Designing a minibinder for a Vibrio carboxymuconolactone decarboxylase-like protein

The target is a carboxymuconolactone decarboxylase-like domain-containing protein from Vibrio.

Target sequence: MRLSNIQQKLGTIYSDLLKACDDPVSATYVALEISKQNGCSYCIDMHSEELAKFSEKEITELNKDQLNAVIEGVVRCKTIDADNYDVALIEYAILINTFNRVGKLA

Starting binder sequence: SLSEAFLEAFGEEKIERFLESLVDLMLEAMEAVREGDVEGAKRVRRRYERLERENPEIAAFLEREPEGILAFV

Here is the predicted structure of the unmutated complex.
Amino acid sequence: MRLSNIQQKLGTIYSDLLKACDDPVSATYVALEISKQNGCSYCIDMHSEELAKFSEKEITELNKDQLNAVIEGVVRCKTIDADNYDVALIEYAILINTFNRVGKLA
Amino acid sequence: SLSEAFLEAFGEEKIERFLESLVDLMLEAMEAVREGDVEGAKRVRRRYERLERENPEIAAFLEREPEGILAFV
Repeated sequence: MRLSNIQQKLGTIYSDLLKACDDPVSATYVALEISKQNGCSYCIDMHSEELAKFSEKEITELNKDQLNAVIEGVVRCKTIDADNYDVALIEYAILINTFNRVGKLA
Repeated sequence: SLSEAFLEAFGEEKIERFLESLVDLMLEAMEAVREGDVEGAKRVRRRYERLERENPEIAAFLEREPEGILAFV
């Protein structure tokens, strides 16, 4: 199976998860921070542009301690207590982390 | 491209198998989260660690190379 087929499969799942996530500011922050940790420059630029579309107030009001715990759990394979976090956000973070790694190898 | 040079160094089939395994683990992690299956999530983590141990050159590249050639997200 070619790498393009893997990327198409991930794109389908991405579209479904994005529709399920009701908090686009948190999702964009998480995607950006995961991309920074994986060193995916294209992903960093894209999510930075997306995040810049939100107001400074919306970004300042993020619960970054909570979001950073999700990010570390996903990127560093640490335990996440899903009872305290939005399941759709955790699934999205897992997808973005995988997208970054596929993109680095593609 | 950088991706082509990397594929030639480690074999295209080996990289594709690694990525297929990674996607399968992603799907299992998502399922464990949806079901609140903490033990299932720990099993996925151990399998991910094993995948990296079995493919040390790919794992090192993913940790070391900050700018890959990108197609999406």

All structures and outcomes here are computed rather than measured, with each change's effect inferred from a prediction of the complex.

The first trial replaces Met30 with Leu and Leu70 with Met, and together they are predicted to be neutral. Binder position 70, in a loop, goes from grazing the target's Gly103 to lying against its Tyr42, Cys43, Met46 and Phe99. Meanwhile the binder shifts, and position 30 in helix 2 leaves the target's Glu91 and Ile94, keeping Leu17 and reaching Asp16. Gains and losses may cancel, and the starting design remains the running best.

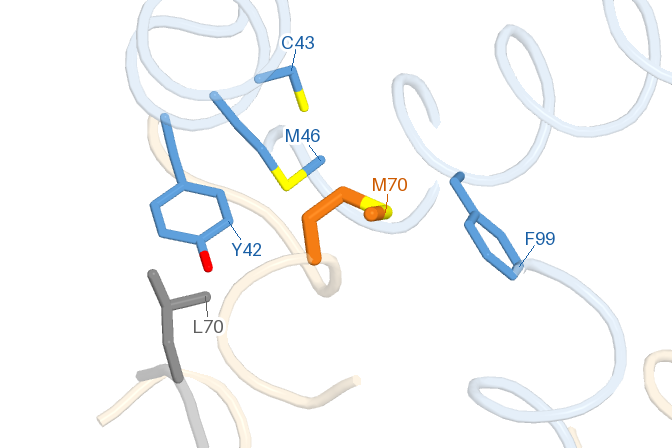
Leu70 to Met near the target's Tyr42, Cys43, Met46 and Phe99, with the old binder laid onto the new pose, the old side chain gray, the new one orange and target residues blue. These views use one predicted model apiece and draw its polar contacts as dashes; the text follows the consensus of the predictions, so the two can differ.

Changing Met26 to Pro is predicted to impair binding. The methionine reaches from helix 2 into a hydrophobic patch formed by the target's Leu10, Ile94, Leu95 and Thr98, whereas the variant cannot be placed with confidence. Proline probably both underfills the patch and disturbs the helix.

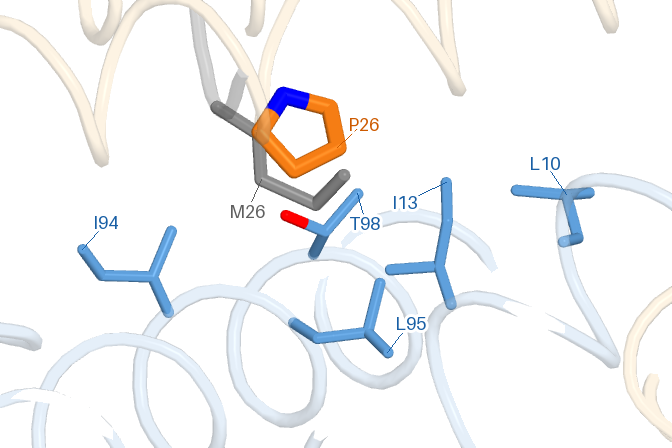
Met26 to Pro, with the target's Leu10, Ile13, Ile94, Leu95 and Thr98.

Leu7 to Arg with Arg45 to Phe is strongly favored by the calculation and becomes the running best. In helix 1, Leu7 has no lasting contact, but arginine hydrogen bonds to the backbone of the target's Leu105 and Ala106 and touches its Leu3. In helix 3, Phe45 keeps the contact with the target's Cys77 and adds Lys78. Arginine suits exposed backbone oxygens at the chain's end, while phenylalanine removes a positive charge near a lysine. Either could account for the gain.

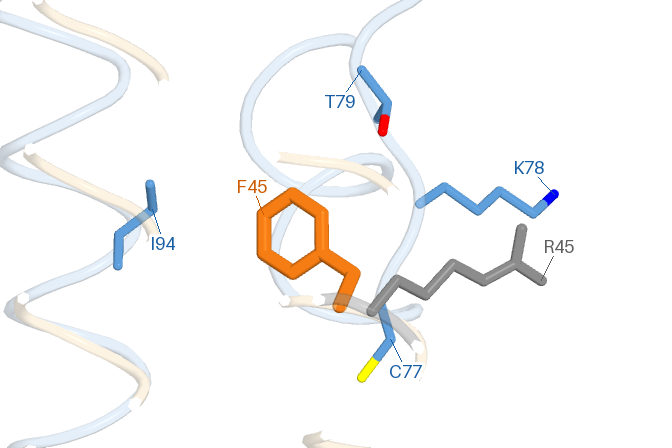
Arg45 to Phe, with the target's Cys77, Lys78, Thr79 and Ile94.

Leu19 to Ala, in helix 2, is predicted to improve binding and is carried forward. The leucine rests against the target's Val102 and Leu105, while alanine only brushes its Leu3, Ile6 and Val102. The binder's Phe6 and Leu22 lose contacts, but its Ile15 and Glu16 now reach the target's Leu3 and Met1, respectively. A smaller side chain may let this end of the helix settle against the start of the target chain.

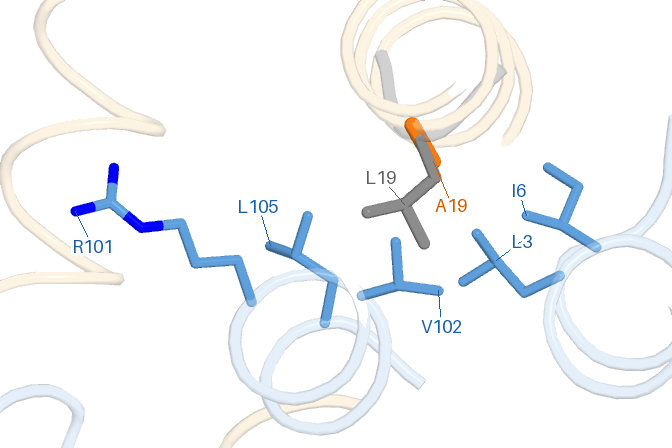
Leu19 to Ala, with the target's Leu3, Ile6, Arg101, Val102 and Leu105.

With Glu13 to Arg, no real change in binding is predicted, and the running best stands. Neither side chain at this helix 2 position engages the target consistently, which likely explains why reversing the charge matters so little.

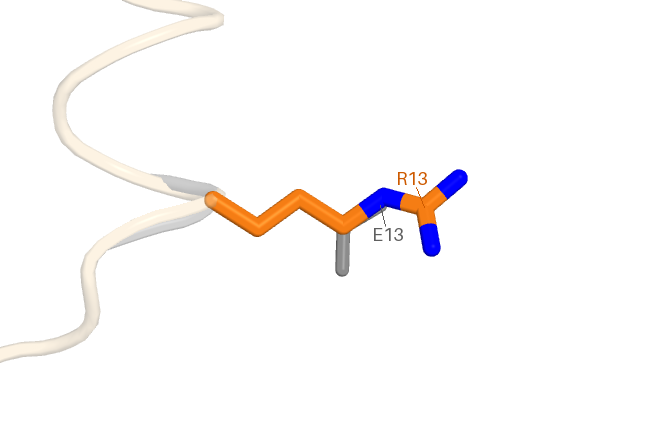
Glu13 to Arg, with no target residue close enough to be drawn.

The next trial pairs Arg7 to Leu with Ala19 to Gly and is expected to give a much weaker binder. Leucine forfeits the hydrogen bonds to the target's Leu105 and Ala106, and the binder's Ser3, Ile15 and Glu20 lose interactions too. Glycine touches the target as lightly as alanine does but tends to destabilize helices. The result fits an important role for Arg7, though glycine may share the blame.

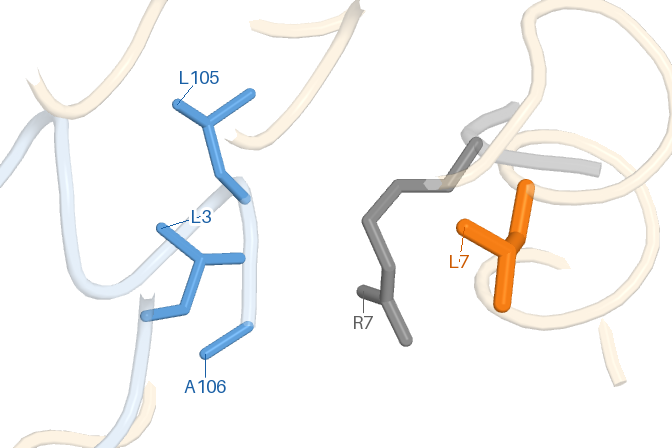
Arg7 to Leu, with the target's Leu3, Leu105 and Ala106.

Glu16 to Leu together with Val23 to Trp is predicted to be neutral and is not kept. Along helix 2, Leu16 adds the target's Leu3 to its Met1 and Arg2, and Trp23 spreads from the target's Leu10 onto Lys9 and Ile13. However, the binder's Ile15, Glu20 and Val33 each lose an interaction. The added bulk appears to fit, but only by trading one contact for another.

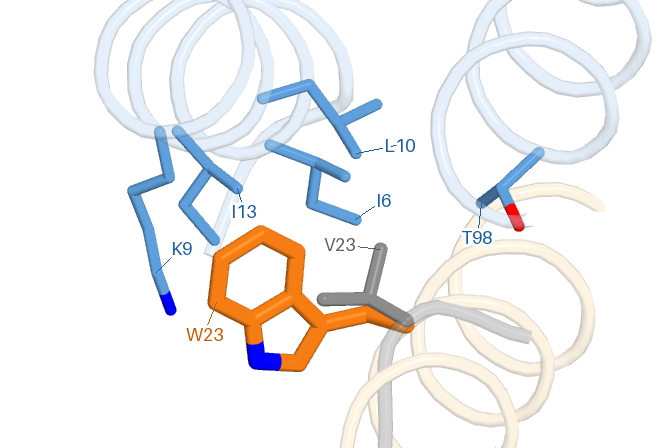
Val23 to Trp, with the target's Ile6, Lys9, Leu10, Ile13 and Thr98.

The calculation disfavors Arg7 to His combined with Phe72 to Thr. Histidine retains a hydrogen bond to the backbone of the target's Leu105 but not to Ala106, and the binder's Ser3 and Ile15 again lose contacts. Binder loop position 72 has no steady partner in either design here, so the shorter reach at position 7 is the likelier cause, although it is not tested alone.

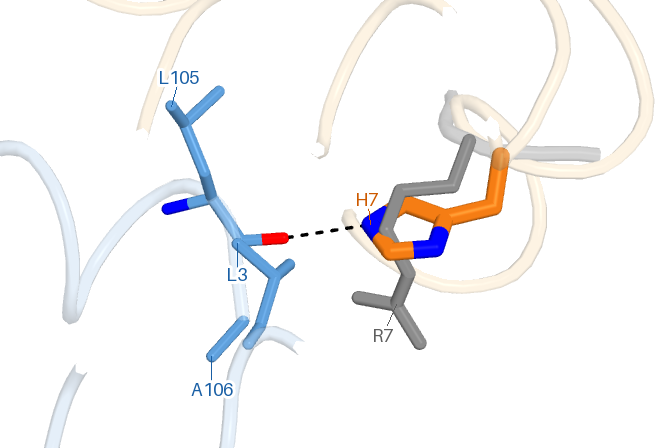
Arg7 to His, with the target's Leu3, Leu105 and Ala106.

Replacing Ile15 with Val and Met30 with Ile leaves predicted binding about the same, so neither is adopted. Val15 holds the target's Leu105 but lets go of Leu3, which the binder's Arg7 now touches. Ile30 meets the target's Glu91 and Ile94 just as methionine does. These conservative hydrophobic replacements seem to preserve enough of the fit.

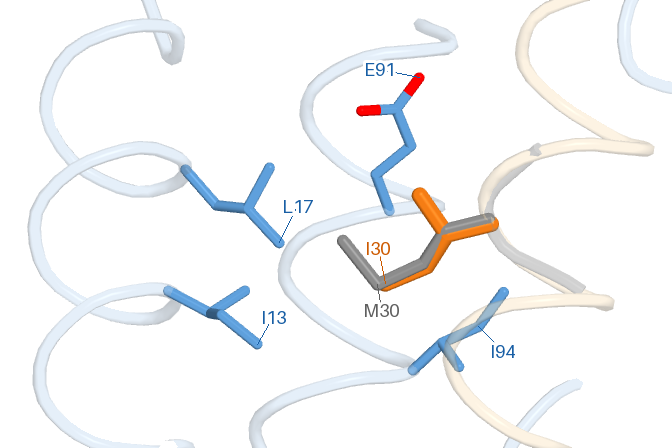
Met30 to Ile, with the target's Ile13, Leu17, Glu91 and Ile94.

Val23 to Asp with Met30 to Lys is predicted to be severely deleterious. The original side chains cover the target's Leu10 and its Glu91 and Ile94, respectively, and the variant yields no reliable arrangement. Burying charges against hydrophobic surface is a plausible cause, which the nearby target Glu91 apparently cannot offset by pairing with lysine. The two effects cannot be separated.

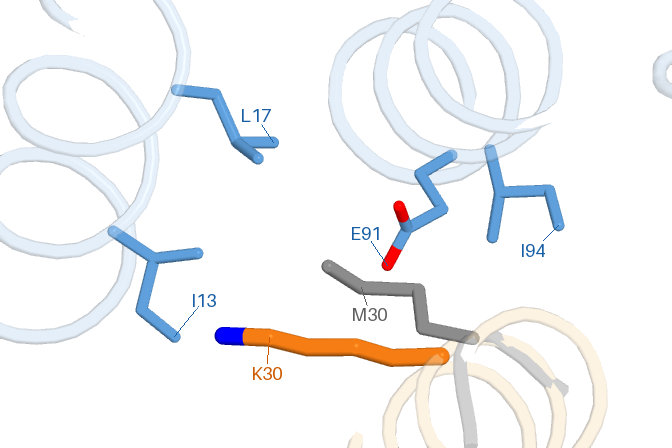
Met30 to Lys, with the variant laid onto the earlier design's pose beside the target's Ile13, Leu17, Glu91 and Ile94.

Ala5 to Glu with Ala29 to Leu is expected to make a stronger binder, and this becomes the running best. Position 5 in helix 1 stays clear of the target. Position 29 in helix 2 touches the target's Ile94 before and after, while the binder's Val33 loses the target's Val87. Leucine may cover the isoleucine more fully, but the contacts do not establish which replacement helps.

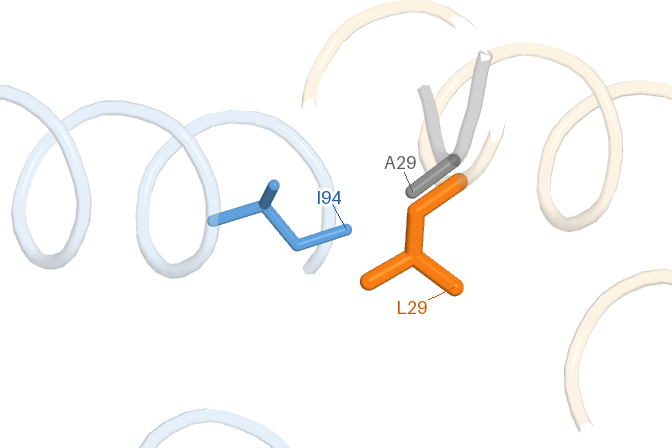
Ala29 to Leu, with the target's Ile94.

The combination of Met26 to Ile and Leu62 to Trp is heavily disfavored by the calculation, and its placement is uncertain. Met26 occupies the patch around the target's Leu10 and Leu95. Leu62, in helix 4, lies against the target's Arg101 and Leu105 and makes a backbone hydrogen bond to Lys104. Branched isoleucine may fit the first site poorly, or tryptophan may crowd the second.

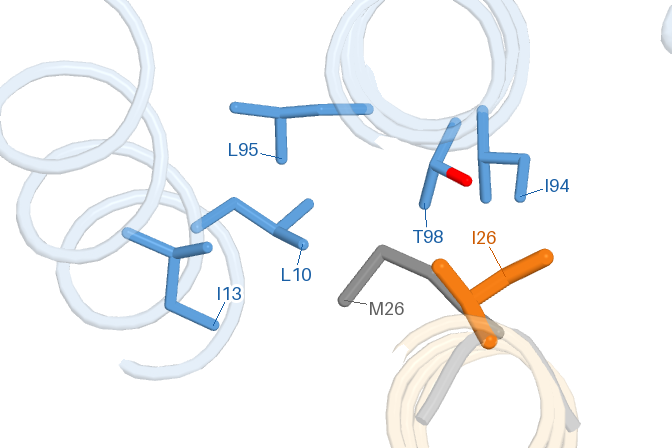
Met26 to Ile, with the target's Leu10, Ile13, Ile94, Leu95 and Thr98.

Met30 to Leu, now on its own, is predicted to impair binding. In this running best, methionine reaches the target's Leu95 as well as Glu91 and Ile94. Leucine misses Leu95, and the binder's Met26 loses the target's Ile94. Methionine's length and flexibility probably help here, although leucine and isoleucine are tolerated in the earlier paired trials, where the surroundings differ.

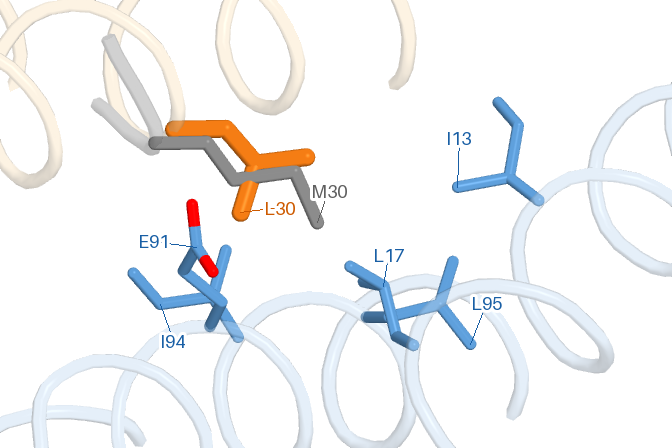
Met30 to Leu, with the target's Ile13, Leu17, Glu91, Ile94 and Leu95.

Glu16 to Gln plus Phe72 to Met has no appreciable predicted effect and is set aside. Glutamine keeps the contacts with the target's Met1 and Arg2, and binder position 72 remains disengaged. A negative charge at position 16 therefore looks dispensable, despite the neighboring target arginine.

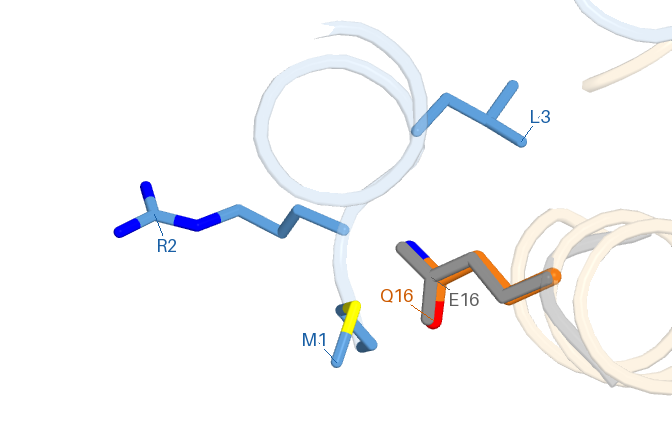
Glu16 to Gln, with the target's Met1, Arg2 and Leu3.

Arg64 to Ile, in the loop after helix 4, is predicted to be neutral, leaving the running best unchanged. A backbone hydrogen bond to the target's Lys104 gives way to contact with its Arg101. The binder's Glu65 gains a salt bridge to the target's Arg76, while the binder's Pro66 leaves the target's Gly39. The loop seems to have comparable alternative arrangements.

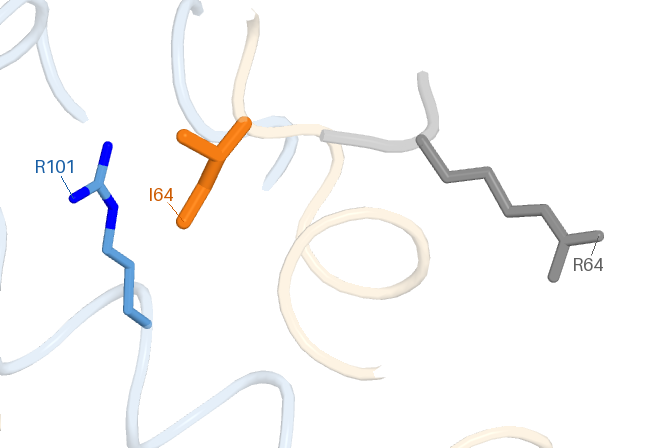
Arg64 to Ile beside the target's Arg101, with the old binder laid onto the new pose.

The calculation neither favors nor disfavors Glu63 to Lys, which is not retained. This helix 4 glutamate only skims the target's Arg76, and lysine finds no stable partner. The position is probably too peripheral for its charge to count.

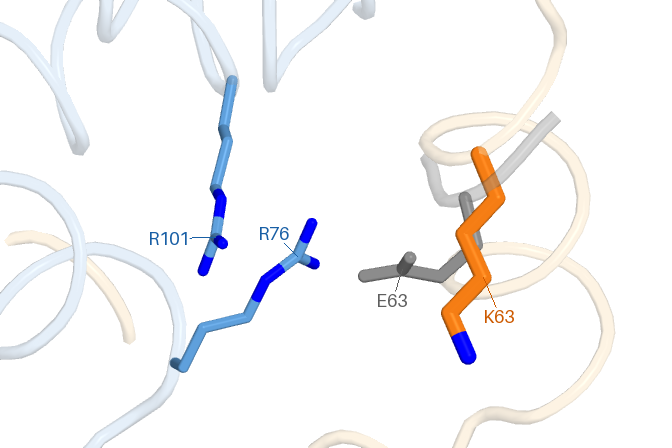
Glu63 to Lys, with the target's Arg76 and Arg101.

Glu16 to Trp alongside Leu22 to Ser is expected to weaken binding. Trp16 keeps the target's Met1 but loses Arg2, while the binder's Ile15 loses the target's Leu3 and the binder's Glu20 loses its hydrogen bond to the target's Met1. Leu22, in helix 2, lightly touches the target's Thr98, Arg101 and Val102, and serine skims only Thr98. Tryptophan may be awkward here, or serine may remove useful hydrophobic support.

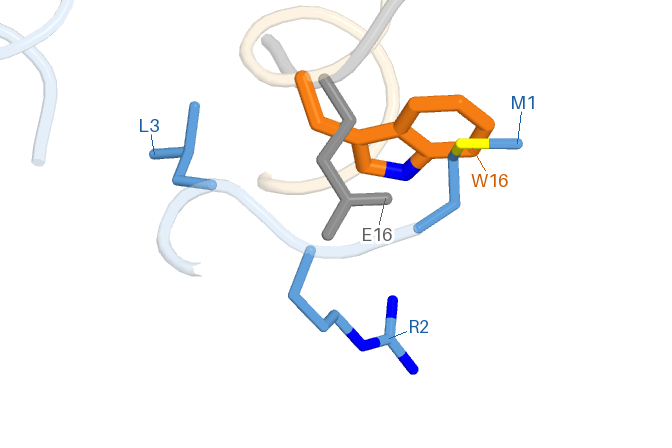
Glu16 to Trp, with the target's Met1, Arg2 and Leu3.

Ile15 to Val with Phe61 to Ile is predicted to be deleterious. Both binder positions still touch the target's Leu105, but valine again loses its Leu3. Since Val15 is tolerated in an earlier pair, suspicion falls on helix 4, where isoleucine may enclose the target's Leu105 less well than the aromatic ring. Shrinking both side chains at once could also be responsible.

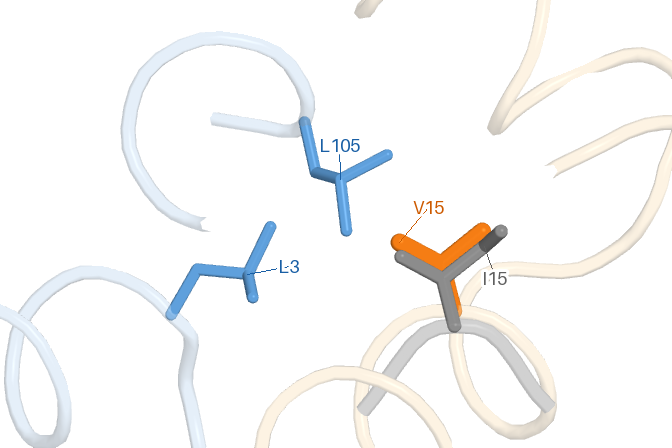
Ile15 to Val, with the target's Leu3 and Leu105.

The best design overall carries Ala5 to Glu, Leu7 to Arg, Leu19 to Ala, Ala29 to Leu and Arg45 to Phe. It is predicted to bind far better than the starting design, with a confidently modelled interface.

Final binder sequence: SLSEEFREAFGEEKIERFAESLVDLMLELMEAVREGDVEGAKRVFRRYERLERENPEIAAFLEREPEGILAFV

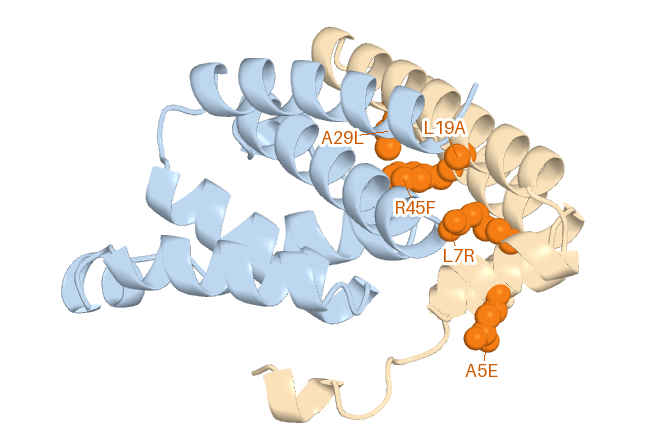
The whole final complex, with the target pale blue, the binder pale orange and side chains that differ from the start as orange spheres.

For this target, the predictions favor a hydrophobic face on binder helix 2, with Val23, Met26, Leu29, Met30 and Val33 covering the target's Leu10, Ile90, Ile94, Leu95 and Thr98. Flexible methionines are preferred at 26 and 30, and a small helix-forming alanine at 19. A second anchor surrounds the target's Leu105 with the binder's Ile15, Phe18, Ile58, Phe61 and Leu62, while Arg7 supplies a long hydrogen-bond donor for the target's terminal backbone. The binder's Phe45 covers the target's Cys77, Lys78 and Ile80, though its contribution is never isolated. Untested salt bridges join the binder's Arg34 and Glu52 to the target's Glu91 and Arg101, respectively.

The predictions argue against proline at binder position 26 and a return to leucine at 19. From paired replacements, they also caution against charges at 23 and 30, shorter side chains at 7, glycine at 19, serine at 22, isoleucine at 26 or 61, and tryptophan at 16 or 62. Binder positions 13, 63, 64 and 72 appear tolerant, but the replacements tried there offer no predicted gain.